The site on this bacterial DUF1499 domain-containing protein poses a mixed chemical problem. Much of it consists of loops rich in leucine and methionine, yet charged side chains, serines and backbone groups lie among them. A binder must cover nonpolar surface without leaving polar groups buried and unpaired.

Target sequence: MPLLSLSGQRPTSLGLKKNQLTPCPNTPNCVCSQDPDPGHQIDPLTFEGTPKEAFAKLKTILADTGNAEIIQETRNYIYAEFTSGLMGFVDDVEFYLDNRAKVIQVRSASRLGKSDLGANKSRVKSIQKKLKKA

Starting nanobody: EVQLVESGGGLVQPGGSLRLSCAASGGTSSSYAMGWFRQAPGKEREFVAAIHWFRDYAAYADSVKGRFTISADNSKNTAYLQMNSLKPEDTAVYYCAKIHSVYSADWGQGTLVTVSS

Predicted starting complex, target first:
């Protein structure tokens, strides 16, 4: 039996709307590559090769990440939950394959709380490194 | 090795208030979370409240929401539980926990709270 798990309710605001990820709320625990606010901005994921190949590689990276679970997947969109070992907090991470820009747009946001000590930004940077690796 | 020392328990009348303290000492601050659990005679230990330092989030059991407030002083490695509007069913041994995962914590020895006329 778990001692304590604080996963919260899965947000209903996620997903693509007119080829856009939802802008971040006014808290520092969210980054989004399509957010115009510099306080939430992060570079989109870049890749070599075709967009289709890059998205397939991203799916493999997520499947190989022990605390990540893919919740929704389409041809151009992946939504994954990342679960903390401490208290079971969930960060909701979305990827949008932007074929016109040839990047993967990304949003990483904590479901509960107000701050994240840079965890969402660090996660995206870690995924970028893995995506570029041979 | 982390040591946890609870204080502030005692006898109080229904409707009264108590403030519990839990000081953590020893070891490095590797956990971002502290909490309170309680165990009444003949019952299993149950969650009361927890606080996460850097996420700035506090969680409460439904039975204590609106009556209890958890807080922390990270500079002193101390968590507090303010218990207001106490009821006889709040009678229990209250344990402080330094939470390491959803399955593990370091525990204090407990402090008795008795709510009785």
């Amino acid at each position: 039996m778990p001692l304590l798990s604080l996963s919260g309710q899965r947000p209903t605001s996620l997903g693509l709307k007119k080829n856009q990820l939802t802008p971040c709320p006014n808290t520092p625990n969210c980054v989004c590559s399509q957010d115009p606010d510099p306080g939430h901005q992060i570079d989109p994921l870049t890749f070599e090769g075709t967009p289709k190949e890059a998205f397939a590689k991203l799916k493999t990276i997520l499947a190989d990440t022990g605390n990540a679970e893919i919740i929704q997947e389409t041809r151009n969109y992946i939504y994954a939950e990342f679960t903390s070992g401490l208290m079971g907090f969930v960060d909701d991470v979305e990827f949008y394959l932007d074929n016109r820009a040839k990047v993967i747009q990304v949003r990483s946001a904590s479901r509960l709380g107000k701050s994240d000590l840079g965890a969402n930004k660090s996660r995206v940077k870690s995924i970028q490194k893995k995506l570029k690796k041979a | 090795e982390v040591q946890l020392v609870e204080s502030g328990g005692g006898l109080v009348q229904p409707g009264g208030s108590l403030r519990l303290s839990c000081a953590a000492s020893g070891g490095t601050s590797s956990s971002y979370a502290m909490g309170w659990f309680r165990q009444a005679p003949g019952k299993e230990r149950e969650f009361v409240a927890a606080i996460h330092w850097f996420r700035d989030y506090a969680a409460y059991a439904d039975s204590v929401k609106g009556r209890f407030t958890i807080s922390a002083d990270n500079s002193k490695n101390t968590a507090y539980l303010q218990m207001n509007s106490l009821k006889p069913e709040d009678t229990a041994v209250y344990y402080c926990a330094k939470i390491h995962s959803v399955y593990s914590a370091d525990w204090g020895q407990g402090t008795l709270v008795t709510v009785s006329s």

Numbering runs sequentially along each chain, not by an antibody scheme. All structures and effects described here are computed predictions, untested by experiment.

At the start, the nanobody's CDR2 loop meets target M87, F89, D91 and the stretch from S110 to L117, while CDR3 and framework aromatics hold the target's N-terminus. Each design is built on and compared with the baseline, the best design so far.

## Design 1: R55K and Y57H

Together, R55K and Y57H are predicted to diminish binding. Binder R55 forms a salt bridge with target D91 and a hydrogen bond to S110, while binder Y57 lies against target F89, L112 and G113. The variant cannot be placed reliably, but the shorter replacements may fail to reach these partners.

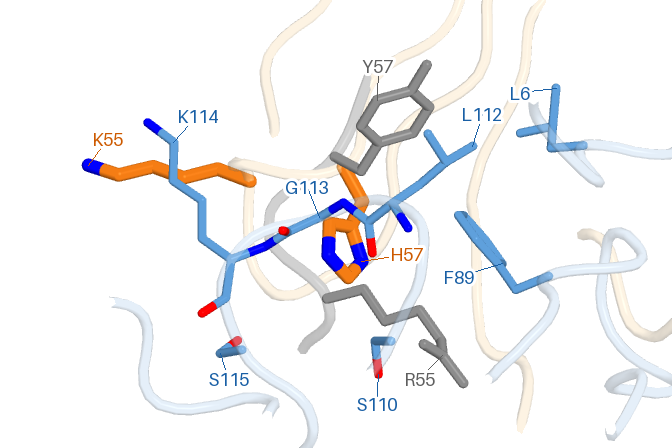
R55K and Y57H overlaid on the earlier pose, with old side chains gray, new ones orange, and target residues including F89, S110 and L112 blue. Each close-up shows one of several predicted models, with close polar atoms joined by dashes; only those that persist from model to model count as bonds in the text.

## Design 2: A50G

A50G is predicted to diminish binding. The alanine only grazes target L4, and the mutant's position is uncertain. Glycine may leave a small cavity or loosen the backbone.

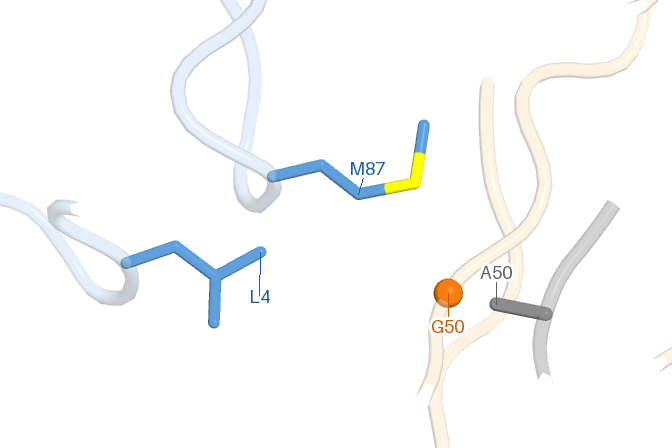
A50G beside target L4 and M87.

## Design 3: Y57M and A105G

Pairing Y57M with A105G is predicted to diminish binding. It removes the ring against target F89 and L112 and a methyl group near target L3. No dependable structure emerges, and either loss could be responsible.

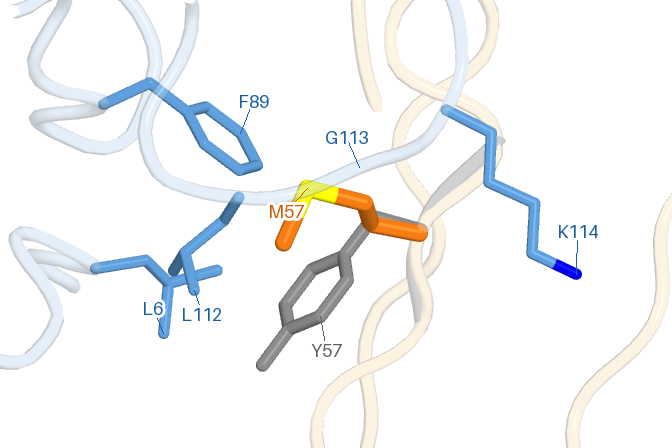
Y57M overlaid on the earlier pose, near target F89, L112 and G113.

## Design 4: A33T and Y57F

Predicted binding diminishes with A33T and Y57F. Threonine adds bulk where alanine brushes target M87, and phenylalanine keeps the ring that meets target F89 but lacks its hydroxyl. With the new arrangement unresolved, crowding and hydroxyl loss both remain possible causes.

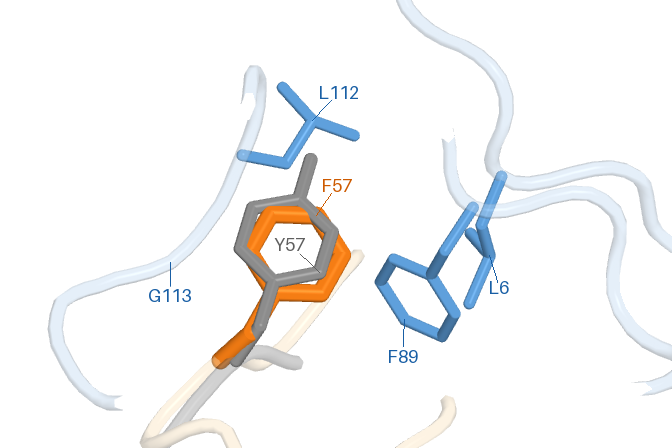
Y57F with target L6, F89, L112 and G113.

## Design 5: A33K

On its own, A33K is predicted to diminish binding. Its contacts cannot be assigned, but a long, charged side chain plausibly fits poorly beside nonpolar target M87. Both replacements tried here are consistent with limited room.

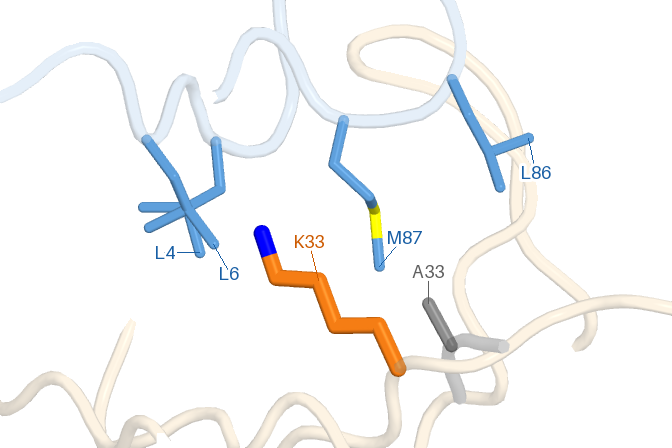
A33K near target L4, L86 and M87.

## Design 6: Y32R and F54I

Y32R with F54I is predicted to boost binding, and both enter the baseline. Arginine gives up the tyrosine's contact with target L86. Isoleucine preserves the packing on target L117 and the backbone hydrogen bond to S115, and binder I99 now reaches target L4. The interface may settle more closely, though neither mutation can be credited alone.

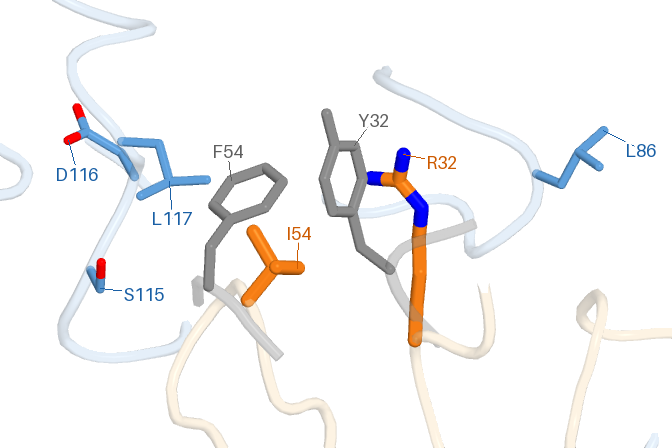
Y32R and F54I with target L86, S115 and L117.

## Design 7: D56T

Against the new baseline, D56T is predicted to diminish binding. The aspartate rests against target K114, and their backbones share a hydrogen bond. The mutant has no reliable placement, but losing a negative charge near that lysine could be costly.

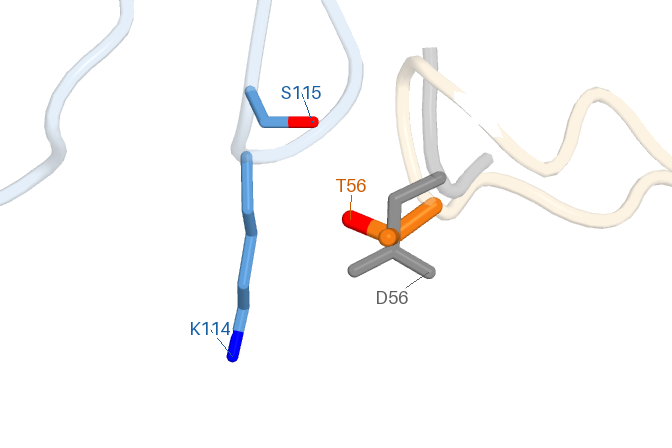
D56T beside target K114 and S115.

## Design 8: R55Y and S104R

Combining R55Y and S104R is predicted to diminish binding sharply. In this baseline, binder R55 pairs with target D91, lies on F89 and hydrogen-bonds to S84 and S110, whereas binder S104 only skims target L3. The new geometry is uncertain, but tyrosine cannot supply the salt bridge.

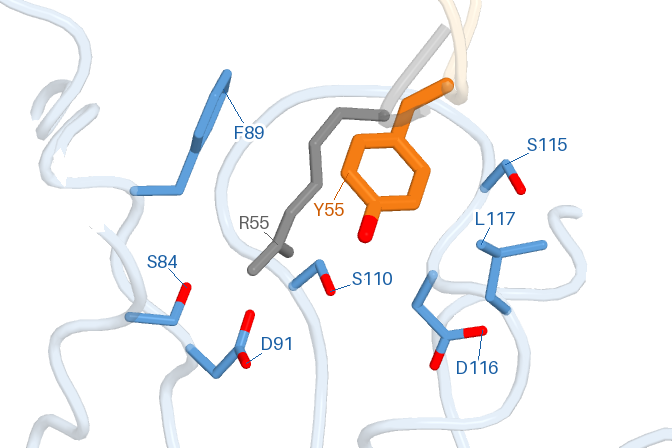
R55Y overlaid on the earlier pose, near target S84, F89, D91 and S110.

## Design 9: R55Q and Y103N

R55Q and Y103N greatly diminish predicted binding. Glutamine offers target D91 no countercharge, and asparagine lacks the ring that covers target M1 and P2. No trustworthy complex results, and the effects cannot be separated.

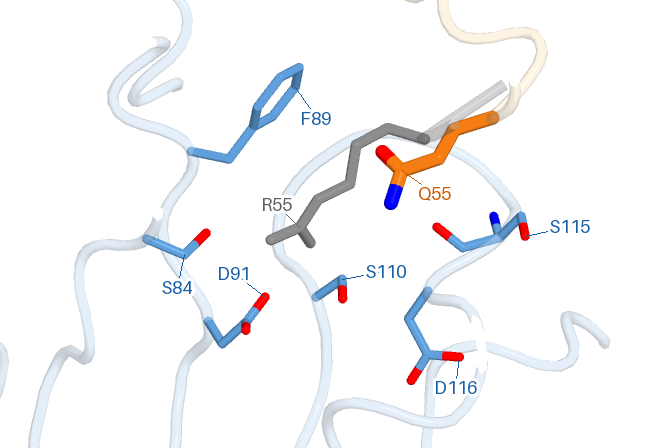
R55Q overlaid on the earlier pose, near target F89, D91 and S110.

## Design 10: R55S

R55S alone is predicted to diminish binding severely. Although serine's contacts are unresolved, this design isolates the arginine's importance. Its reach and charged guanidinium group probably let it engage target D91, S110 and F89 at once, in a way even lysine may not match.

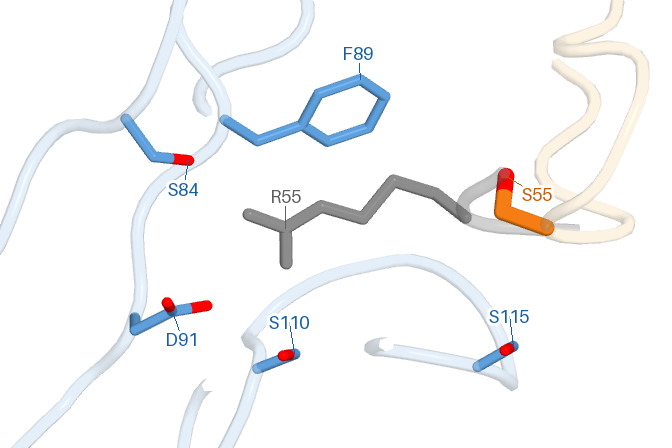
R55S overlaid on the earlier pose, near target S84, F89, D91 and S110.

## Design 11: H52D

H52D is predicted to boost binding greatly and is carried forward. Histidine touches target M87 and F89, while aspartate retains only F89. Binder R32 now meets target M87 and binder V102 gains packing on target L4, which binder I99 releases. These shifts do not readily explain so large a gain, though aspartate might stabilize the CDR2 loop.

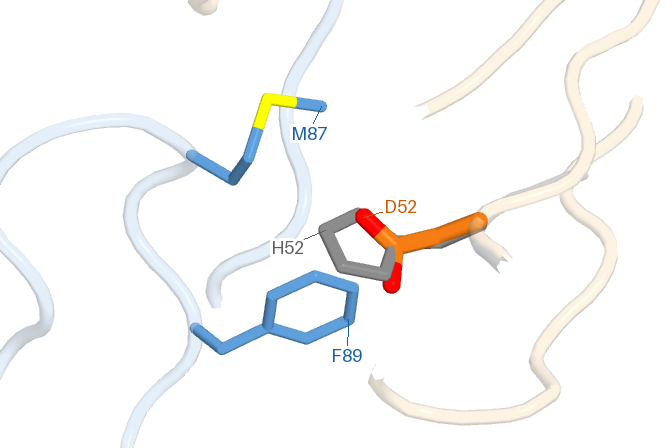
H52D beside target M87 and F89.

## Design 12: I54L and D56Y

With I54L and D56Y, binding is predicted to diminish steeply. Leucine alters the branching against target L117, and tyrosine puts a bulky neutral ring where aspartate meets target K114. The complex is poorly defined, but D56T suggests that losing the aspartate contributes.

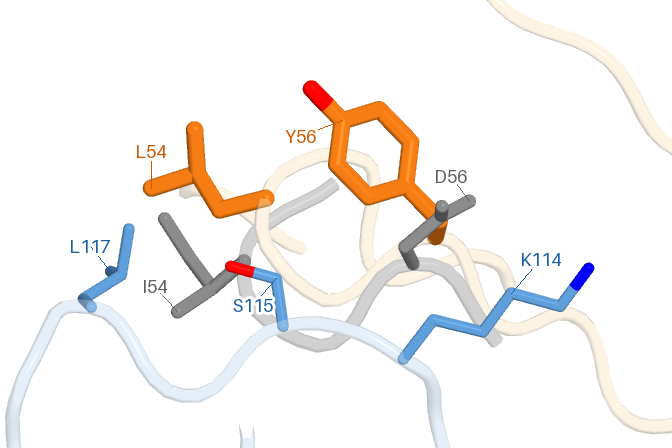
I54L and D56Y with target K114, S115 and L117.

## Design 13: A50V and A59G

A50V and A59G are predicted to boost binding, and both join the baseline. Valine turns a glancing contact with target L4 into real packing, while glycine drops a marginal one with target L6. Binder I99 regains target L4, and binder I54 loses its backbone hydrogen bond to target S115. Better filling at position 50 would agree with the A50G result, although valine is not tested alone.

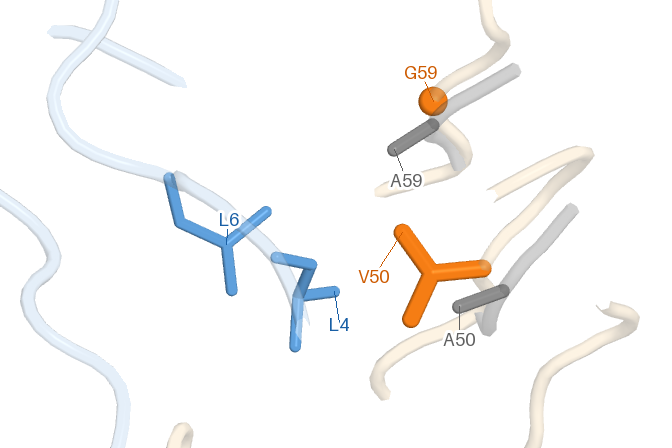
A50V and A59G beside target L4 and L6.

## Design 14: A105Q

A105Q is predicted to diminish binding. Alanine lightly touches target L3, but glutamine finds no lasting partner. Binder V102 loses its backbone hydrogen bond with target L3 and its packing on L4, and binder Y103 loses target M1. The larger side chain seems to disturb CDR3's alignment with the target's N-terminus.

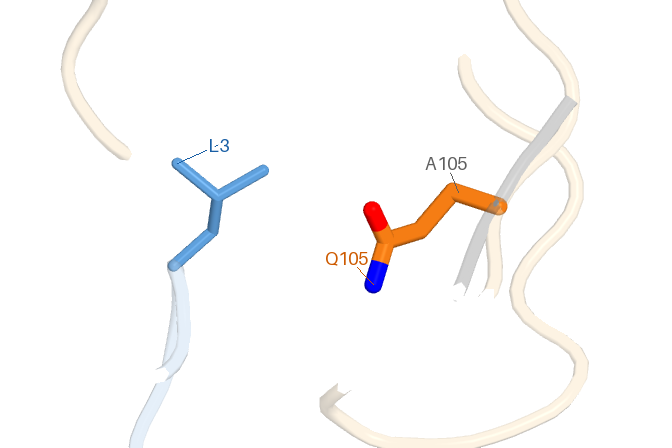
A105Q beside target L3.

## Design 15: I99L and S101R

Introducing I99L and S101R is predicted to diminish binding substantially. Binder I99 sits against target L4 and M87, and binder S101 against target L86. The variant yields no credible pose, but altered branching or a large charged group could disrupt this nonpolar patch.

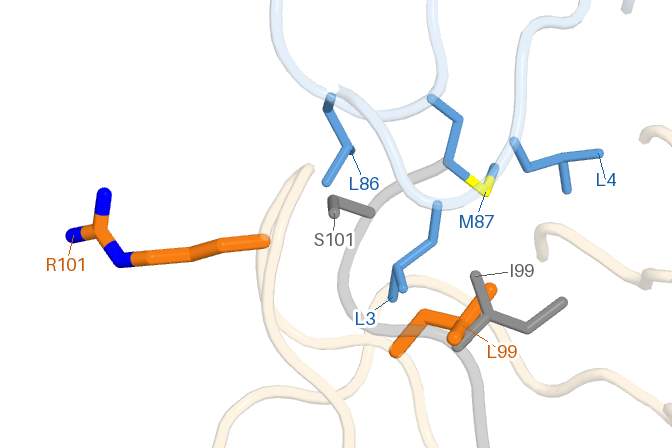
I99L and S101R with target L3, L4, L86 and M87.

## Design 16: I54T and Y57R

Predicted binding diminishes strongly with I54T and Y57R. The original side chains cover target L117 and the surface formed by L6, F89, L112 and G113, respectively. The new contacts are uncertain, but more polar residues probably suit these hydrophobic partners poorly.

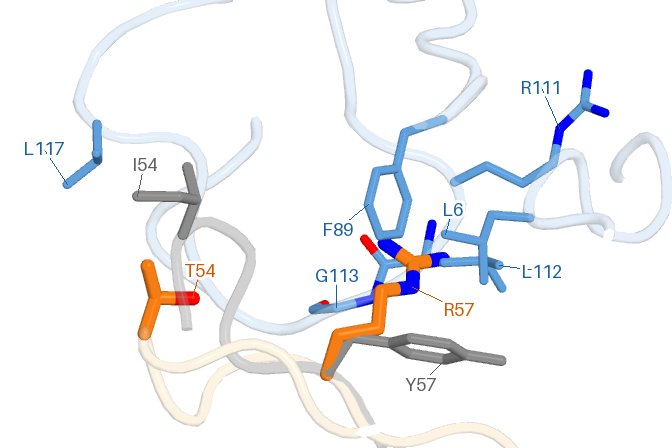
I54T and Y57R overlaid on the earlier pose, near target F89, L112 and L117.

## Design 17: Y103R

Y103R is predicted to leave binding essentially unchanged, and the baseline keeps tyrosine. The ring lies over target M1 and P2, whereas arginine merely brushes P2 and L3. That packing appears dispensable, which points toward R55Q as the larger problem in design 9.

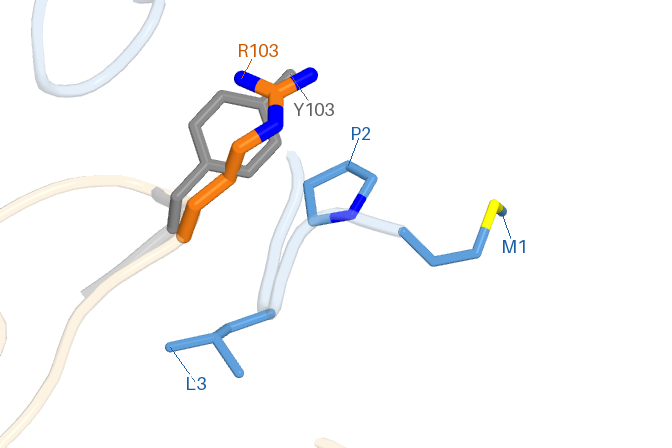
Y103R with target M1, P2 and L3.

## The resulting nanobody

Design 13 is the best overall. It carries Y32R, A50V, H52D, F54I and A59G, has a confidently modelled interface, and is predicted to bind far better than the starting nanobody.

Final sequence: EVQLVESGGGLVQPGGSLRLSCAASGGTSSSRAMGWFRQAPGKEREFVAVIDWIRDYAGYADSVKGRFTISADNSKNTAYLQMNSLKPEDTAVYYCAKIHSVYSADWGQGTLVTVSS

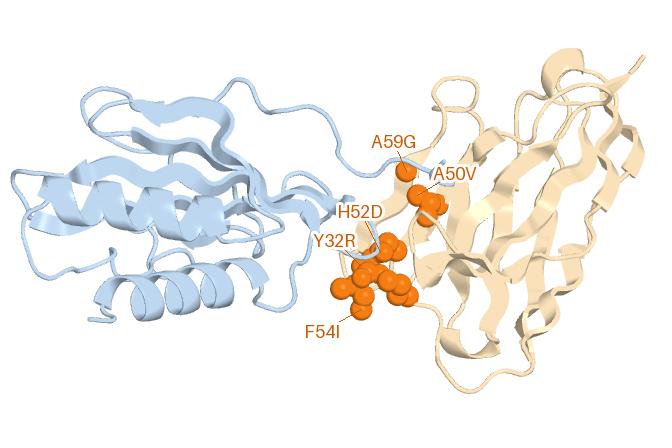
The final complex, with the target pale blue, the binder pale orange and side chains that differ from the start as orange spheres.

The predictions favor a charged anchor amid closely fitted hydrophobic contacts. In CDR2, they favor arginine at 55 for target D91, S110 and F89, aspartate at 52, and aspartate at 56 beside target K114. Isoleucine at 54 for target L117, tyrosine at 57 for target F89 and L112, and valine at 50 for target L4 also appear suitable, though that evidence comes from paired mutations.

The target's N-terminus is held by binder F37, F47, I99, V102 and W107, through nonpolar packing and V102's backbone hydrogen bond to target L3; of these, only I99 is varied. Binder position 103 tolerates arginine. The predictions disfavor replacing binder R55 or D56, trimming position 50 to glycine, and enlarging the alanines at 33 and 105, where slight contact does not imply room to spare.